Target, an archaeal exosome protein: MMSSRVTPARMTLRAIVHATEDIEKVKKAIENVLGEKIELKTVRTKGYFGNEITILSGEVSKKKAIINLLTKIFSEKTNYEFLLSTLDDRIDEKLRLYIRLDKQEAYRGEMIVTEGDDVISLVISFNVYPKKKEILMKWLKELKKPHS

Starting design, a 93-residue minibinder: MRRRRRRKLRRRRRRRRRYRKELRKEWRKFRKKLKKKGKMPAVFAAQDELSIALSELDEALDNAEDEAEMDAIFIKMLKKLVKAYKKLLKKSK

Co-folded model of the target and the binder:
Amino acid sequence: MMSSRVTPARMTLRAIVHATEDIEKVKKAIENVLGEKIELKTVRTKGYFGNEITILSGEVSKKKAIINLLTKIFSEKTNYEFLLSTLDDRIDEKLRLYIRLDKQEAYRGEMIVTEGDDVISLVISFNVYPKKKEILMKWLKELKKPHS
Amino acid sequence: MRRRRRRKLRRRRRRRRRYRKELRKEWRKFRKKLKKKGKMPAVFAAQDELSIALSELDEALDNAEDEAEMDAIFIKMLKKLVKAYKKLLKKSK
């Protein structure tokens, strides 16, 4: 029997473009998060008062890209402390990790984990063996401690 | 005139902050309900609905003529958000 093992499987992202926002700036924020351009699905809908809203979504399946992103997020001390203190609440029964990044900070090139309402939402699924939340949580806690 | 205008603007800003706080409070109550049921995808959907509600509330309040109209706009938004949350809860069984 192999020792415990964790690998990312897929990441989805979503961002809302409000009626007053420039869609290209939100796309840029997403590109800054990913470090690359990806195909984004665009869905237009109406808000509660009839304002036009655009929802951008994308998917990343390259394991190395997902690991690089997680490492980047977790290597920031403030992000790390916040994520670890809330980690149990961010992992669901299907072992998906939920992270929200400040959308405006992302446009400026900063990866800031937040619980605000103006965000880029990330959902990362994992292959976990044995399939236990504790195994995933341990892997995430050890993912990247700041070097030296 | 100038003093009266500043008092009016301060009252409107405080009222807007109260409204936003009340919408967030409603979301937190709903989030707690969803987390007890283990429905994390619905938690994210509920937060997206909050984001939309807050943005549209702000825009609508900018055009309100007085505080009575602001209250009416807020009550309308609150009802719509609660309805959306009930719908999400039903779908997330």
């Amino acid at each position: 029997m192999m020792s415990s093992r964790v690998t990312p499987a897929r990441m989805t992202l979503r961002a809302i473009v409000h009626a007053t926002e420039d869609i290209e700036k939100v796309k840029k924020a997403i590109e800054n998060v990913l470090g690359e351009k990806i195909e984004l699905k665009t869905v237009r809908t109406k808000g509660y008062f009839g304002n036009e809203i655009t929802i951008l979504s994308g998917e990343v399946s390259k394991k190395k890209a997902i690991i690089n992103l997680l490492t980047k997020i977790f290597s920031e001390k403030t992000n790390y402390e916040f994520l670890l203190s809330t980690l149990d609440d961010r992992i669901d029964e299907k072992l998906r990790l939920y992270i929200r990044l400040d959308k405006q900070e992302a446009y400026r090139g900063e990866m800031i984990v937040t619980e605000g309402d103006d965000v880029i939402s990330l959902v990362i699924s994992f292959n976990v063996y044995p399939k236990k939340k504790e195994i995933l949580m341990k892997w995430l806690k050890e993912l990247k401690k700041p070097h030296s | 005139m100038r003093r009266r205008r500043r008092r009016k603007l301060r009252r409107r800003r405080r009222r807007r902050r109260r409204y936003r706080k009340e919408l967030r409070k409603e979301w937190r109550k709903f989030r707690k309900k969803l987390k007890k049921k283990g429905k994390m995808p619905a938690v994210f959907a509920a937060q997206d609905e909050l984001s939309i509600a807050l943005s549209e509330l702000d825009e609508a309040l900018d055009n309100a003529e007085d505080e009575a109209e602001m209250d009416a706009i807020f009550i309308k938004m609150l009802k719509k958000l609660v309805k959306a949350y009930k719908k999400l809860l039903k779908k997330s069984k």

The site on the target spanned a set of strands and their neighboring loops. The strands presented Arg14, Ile16, Ile53, Tyr98 and Arg100, while the loops supplied His18, Thr20, the aromatic pair Tyr48 and Phe49, and the acidic Asp92, Glu115 and Asp117. Asp89 lay in a nearby helix. The starting binder laid its second helix across this surface, met Tyr48 and Phe49 with its third, and formed salt bridges from its first.

Every structure and outcome described here was computed, and none rests on a binding measurement. Each step made one substitution in the binder and was compared with the reference, meaning the best design up to that point.

## Step 1: S51N

With S51N, predicted affinity was lower. Ser51, in the binder's second helix, hydrogen-bonded to the target's His18 and to the backbone of Asp117, and also rested against that aspartate. Asparagine kept all of these interactions, so the contacts alone did not explain the result. One possibility is that the larger amide fitted less comfortably in a space suited to a hydroxyl. The starting design remained the reference.

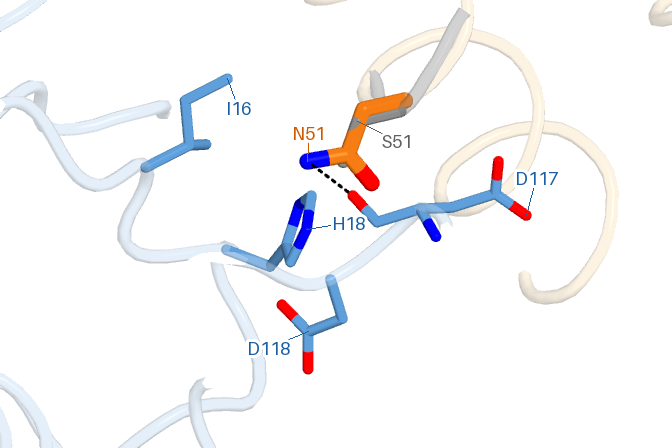
The S51N substitution near the target's His18 and Asp117, with the old side chain in gray, the new one in orange and target residues in blue. In every panel, a dashed line is a polar contact in that particular model; some don't hold up in repeat predictions, and the text doesn't count them.

## Step 2: M77V

The calculation disfavored M77V. Met77, in the binder's third helix, lay against the target's Tyr48 and Phe49, and valine still reached both rings. Around it, however, the binder's Glu49 lost its packing against Tyr48, Glu56 lost a hydrogen bond to the backbone of Gly47, and Lys80 came away from Phe49.

New contacts from the binder's Leu50 to Asp117 and from Lys80 to the Tyr48 backbone apparently did not compensate. A short, branched side chain may have supported the aromatic loop less well than a long, flexible one. Methionine was kept.

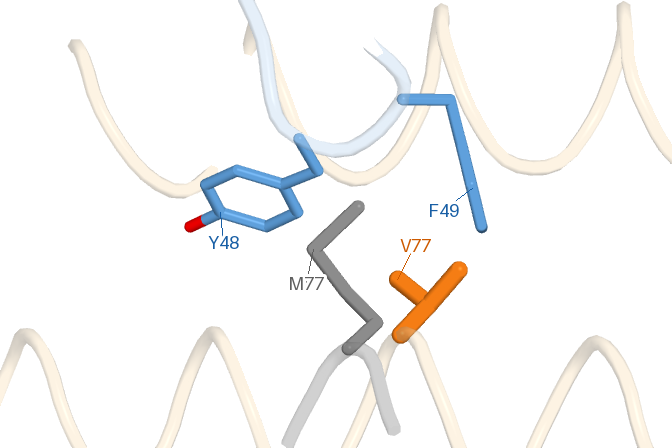
The M77V substitution beside the target's Tyr48 and Phe49.

## Step 3: M77L

M77L was expected to give a weaker binder than the reference. Leucine is closer to methionine in size, and it too touched the target's Tyr48 and Phe49. As with valine, the binder's Leu50 gained contact with Asp117, while Glu49 stopped packing against Tyr48 and Glu56 lost its bond to the Gly47 backbone. Glu56 also drew away from the target's Asn51.

Since similar bulk and hydrophobicity were not enough, the shape of the unbranched methionine chain probably mattered. The reference did not change.

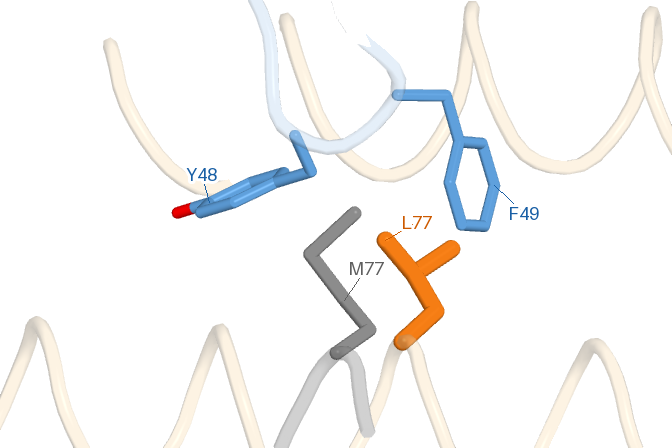
The M77L substitution with the target's Tyr48 and Phe49.

## Step 4: A53I

The predicted effect of A53I was strongly negative. Ala53, in the binder's second helix, set its methyl group against the target's Tyr48. With isoleucine there, the calculation could no longer place the binder reliably, so no new contacts could be read. The likeliest interpretation is that the tyrosine left little spare room, and a bulky side chain prevented the surfaces from closing. Alanine stayed.

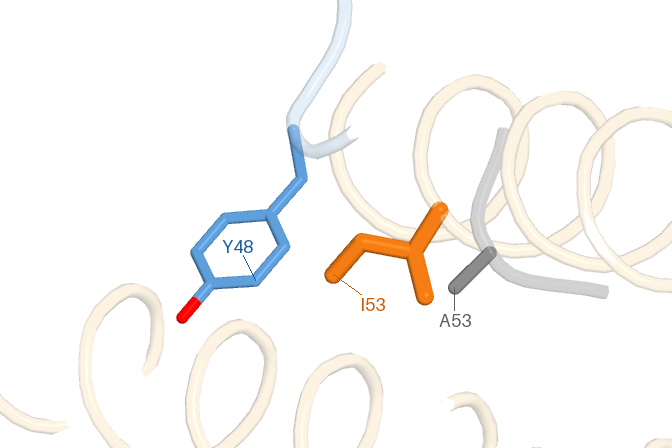
The A53I substitution next to the target's Tyr48.

## Step 5: F44Y

F44Y raised the predicted affinity. Phe44, in the binder's second helix, lay against Tyr98 and Arg100 on the target's strands, and tyrosine kept the same partners. No new hydrogen bond appeared, leaving the gain without a clear explanation in the contacts. In general, tyrosine preserves aromatic packing while adding a polar edge, which may suit a surface containing an arginine. This design became the reference.

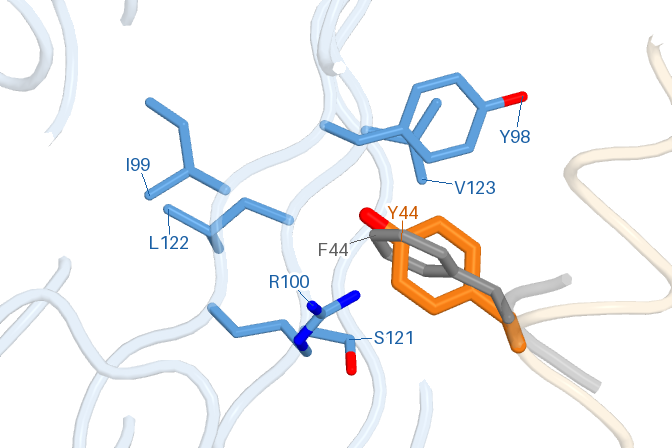
The F44Y substitution beside the target's Tyr98 and Arg100.

## Step 6: E59I

The calculation favored E59I. Glu59, farther along the binder's second helix, touched the target's Thr20 and hydrogen-bonded to Asn51. Isoleucine gave up that bond but kept the contact with Thr20, and the binder's Glu56 gained a hydrogen bond to the backbone of Gly50.

Threonine carries a methyl group as well as a hydroxyl, so it can pair well with a nonpolar neighbor. Such packing may have been worth more here than the lost polar interaction. Ile59 joined Tyr44 in the reference.

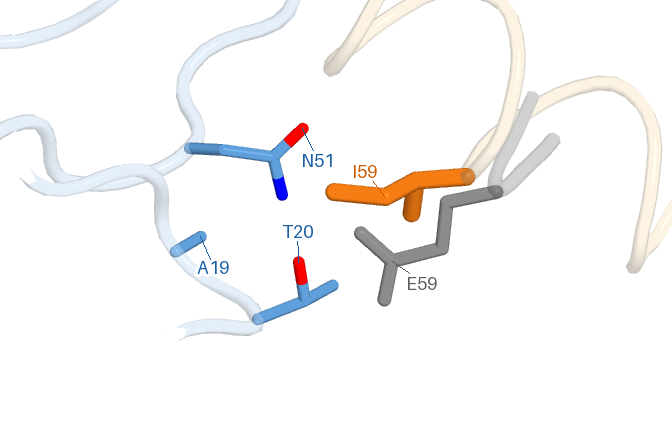
The E59I substitution near the target's Thr20 and Asn51.

## Step 7: M40I

For M40I, the predicted effect was positive. In the reference, the binder's Met40, also in the second helix, touched the target's Asp89 and Tyr98. Isoleucine retained both and added Ile91 and Asp92. Nearby, the binder's Pro41 gained contact with Asp92 and the backbone of Tyr44 formed a hydrogen bond to Arg100, although Gln47 no longer packed against Arg100 or Asp117.

The compact, branched side chain seemed to fill the space by Ile91 and Tyr98 better and to seat this end of the helix more snugly. The new reference carried Ile40, Tyr44 and Ile59.

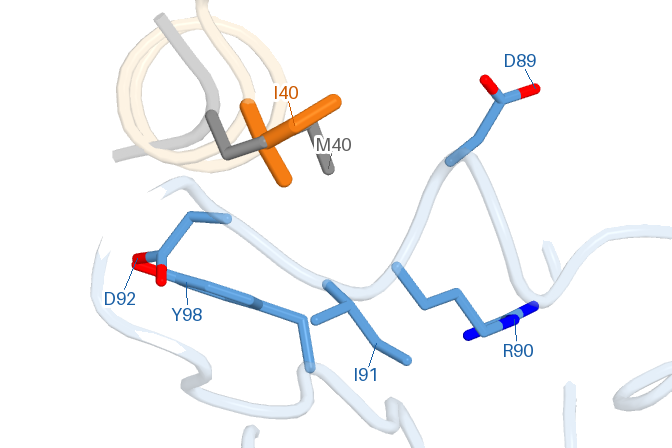
The M40I substitution among the target's Asp89, Ile91, Asp92 and Tyr98.

## Step 8: M77T

Predicted affinity fell with M77T. Whereas the binder's Met77 lay firmly against the target's Tyr48 and Phe49, threonine only grazed them. The binder's Lys80 also lost contact with Phe49, Ile52 with Ile16, and Glu56 its hydrogen bond to the Asn51 backbone.

Threonine is both shorter and more polar than methionine. Taken with valine and leucine, it suggested that the aromatic pair was best served by a side chain with reach and flexibility. Met77 was retained.

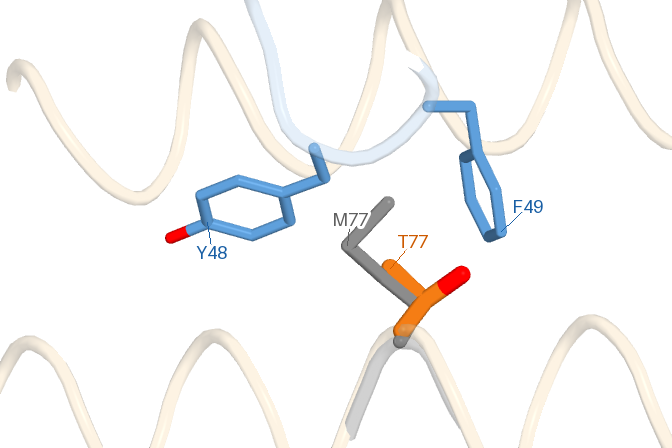
The M77T substitution facing the target's Tyr48 and Phe49.

## Step 9: I40K

The I40K variant was expected to be a weaker binder. Lysine still touched the target's Asp89 and Asp92 but formed no salt bridge with either, and it lost the contacts that isoleucine made with Ile91 and Tyr98. Elsewhere, the binder's Arg31 lost a salt bridge to Glu115, Lys35 its packing against Asp89, and Pro41 its contact with Asp92. Gains from Gln47 to Asp117 and from Glu49 to Tyr48 were evidently insufficient.

Nearby acidic residues can make a positive charge look attractive, but this position appeared to depend more on nonpolar fit. Ile40 stayed in the reference.

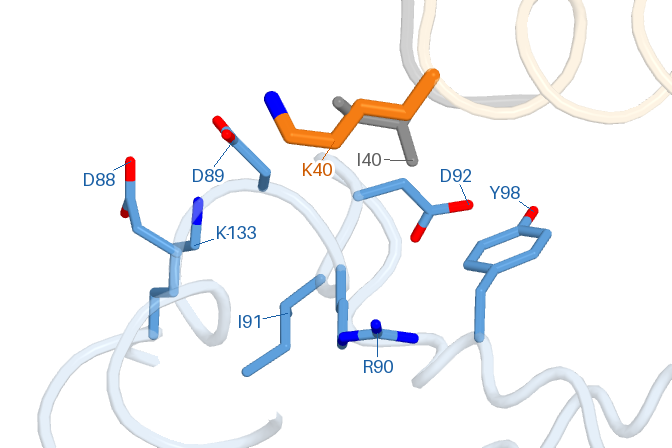
The I40K substitution near the target's Asp89, Ile91, Asp92 and Tyr98.

## Step 10: I73V

I73V left predicted affinity about the same. Ile73, in the binder's third helix, touched the target's Phe49, and valine preserved that contact. The extra carbon of isoleucine therefore seemed to contribute little. With no advantage to the substitution, the reference kept isoleucine.

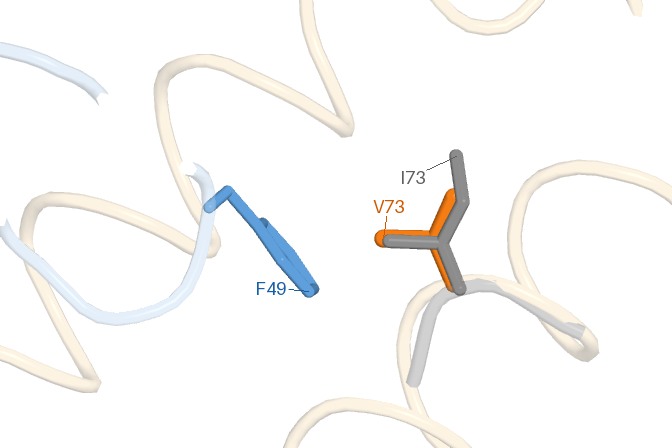
The I73V substitution beside the target's Phe49.

## Step 11: S51D

S51D had a negative predicted effect. Like the binder's Ser51, aspartate hydrogen-bonded to the target's His18 and touched Asp117. It also pressed against His18, and its backbone partner shifted from Asp117 to Asp118. This placed its negative charge close to both target aspartates.

Repulsion was a plausible cost, but neutral asparagine had also been disfavored, so size may have counted against both replacements. Serine was kept.

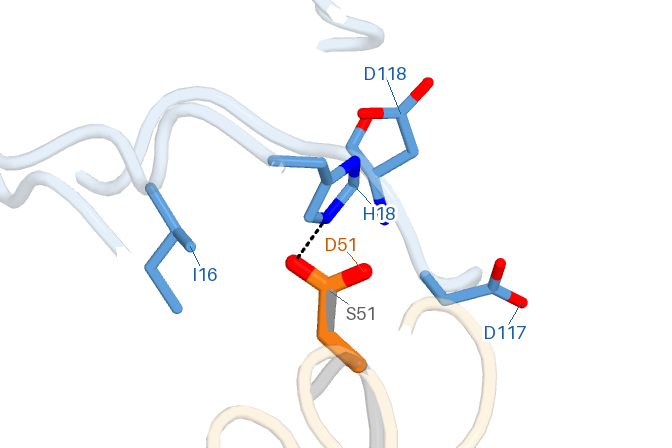
The S51D substitution near the target's His18, Asp117 and Asp118.

## Step 12: S55G

The predicted effect of S55G was roughly neutral. In the current reference, the binder's Ser55 rested against the target's His18 without the hydrogen bond it had made in the starting design. Glycine, which has no side chain, left only a faint contact. The serine apparently added little, even though it sat just one helical turn from the sensitive Ser51. The substitution was not carried forward.

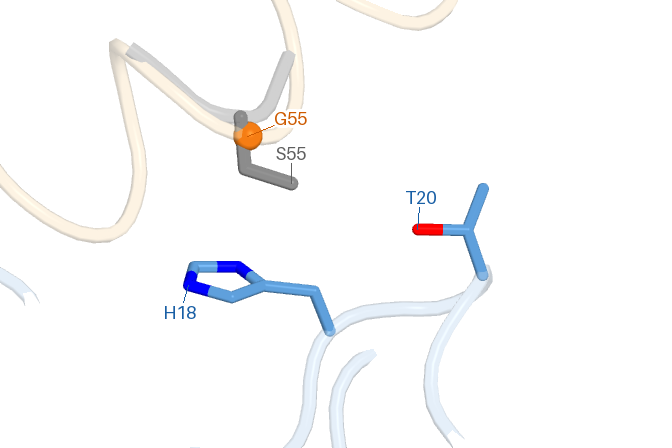
The S55G substitution near the target's His18 and Thr20.

## Step 13: I52K

Predicted affinity was far lower with I52K. Ile52, in the middle of the binder's second helix, nestled among the target's Ile16, Tyr48 and Ile53. Lysine kept only the contact with Ile53. The binder's Asp48 also lost contact with Ile16, and Ser51 lost its hydrogen bond to His18.

A charged group is costly to remove from water when no opposite charge awaits it. Introducing one at this hydrophobic patch probably undermined both the local packing and the interactions beside it. The reference retained Ile52.

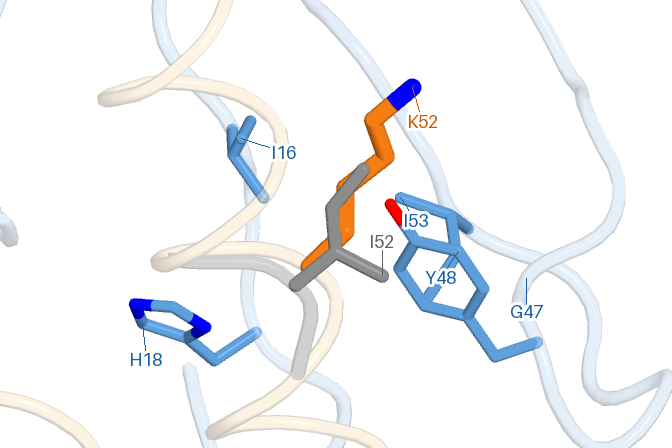
The I52K substitution among the target's Ile16, Tyr48 and Ile53.

## Step 14: K80N

With K80N, predicted affinity was essentially unchanged. Lys80, in the binder's third helix, lay against the target's Tyr48 and Phe49. The shorter asparagine reached only Tyr48, and the binder's Glu56 stopped packing against that ring. Neither the lysine's charge nor its reach to Phe49 seemed essential, a reminder that some lost contacts carry little weight. The reference stayed as it was.

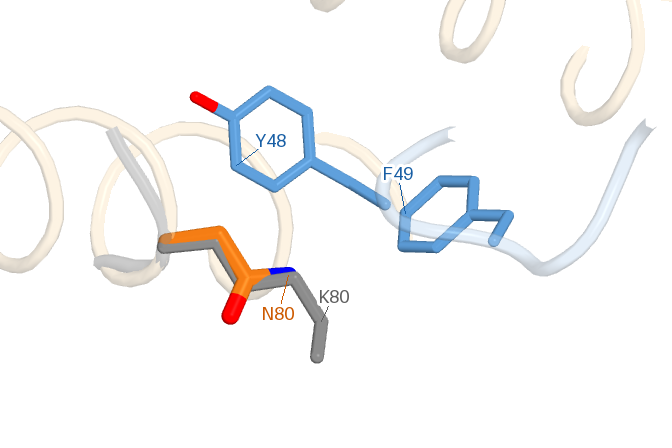
The K80N substitution beside the target's Tyr48 and Phe49.

## Step 15: I59E

The calculation disfavored I59E, which restored the starting residue. The binder's Ile59 by now rested against both Thr20 and Asn51 of the target. Glutamate recovered the hydrogen bond to Asn51 but lost that packing. The binder's Glu49 regained contact with Tyr48 and Ser55 its hydrogen bond to His18, apparently without making up the difference.

This agreed with step 6 and supported the inference that nonpolar contact suited the position better than a hydrogen bond. Isoleucine remained.

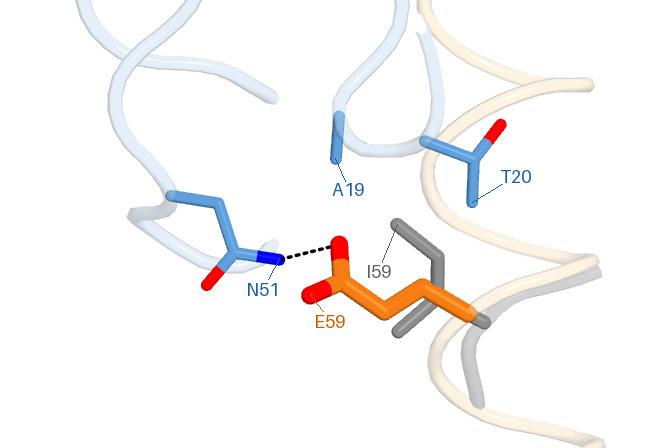
The I59E substitution near the target's Thr20 and Asn51.

## Step 16: I59P

I59P was expected to yield a weaker binder. Unlike isoleucine, proline made no lasting contact with the target, leaving Thr20 and Asn51 without this partner. Farther back along the helix, the binder's Ser51 lost its bond to His18 and its packing against Asp117, and Ile52 lost contact with Ile16. The one gain was between the binder's Gln47 and the target's Arg100.

Proline cannot donate a backbone hydrogen bond, so it may have distorted the helix as well as removing useful packing. The substitution was not kept.

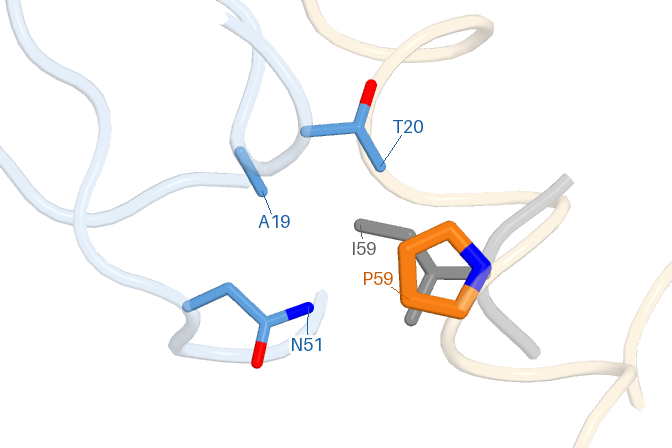
The I59P substitution with the target's Thr20 and Asn51.

## The final design and the target's preferences

The best design overall was the reference established at step 7, M40I+F44Y+E59I. Its predicted affinity was far higher than that of the starting design, and its interface was modelled with confidence.

Final sequence: MRRRRRRKLRRRRRRRRRYRKELRKEWRKFRKKLKKKGKIPAVYAAQDELSIALSELDIALDNAEDEAEMDAIFIKMLKKLVKAYKKLLKKSK

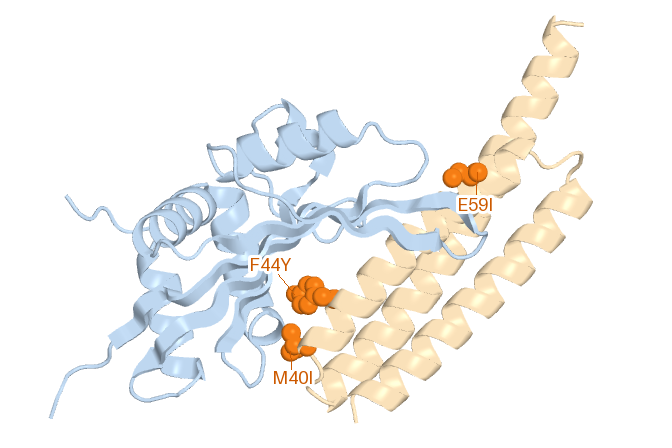
The whole final complex, with the target in pale blue, the binder in pale orange and the side chains that differ from the start as orange spheres.

The predictions favored a binder whose second helix carried well-fitted hydrophobic residues: Ile52 against the target's Ile16, Tyr48 and Ile53, Ile40 against Ile91 and Tyr98, and Ile59 against Thr20 and Asn51. They preferred tyrosine to phenylalanine at binder position 44, over Tyr98 and Arg100. The target's Tyr48 and Phe49 were best met by a long, flexible Met77, with a small Ala53 leaving room for Tyr48. A small, neutral Ser51 suited the space between His18 and Asp117.

Polar contacts completed the modelled interface, although their binder positions were never varied. Arg24, Arg31 and Lys35 paired with the target's Asp117, Glu115 and Asp89, Asp48 paired with Arg14 and Arg100, and Glu56 hydrogen-bonded to the target backbone from Tyr48 to Asn51. Binder positions 55, 73 and 80 each tolerated the smaller residue tried.

The predictions argued most strongly against bulk at binder position 53 and lysine at 52. They also disfavored lysine at 40, asparagine or aspartate at 51, glutamate or proline at 59, and shorter, branched side chains at 77.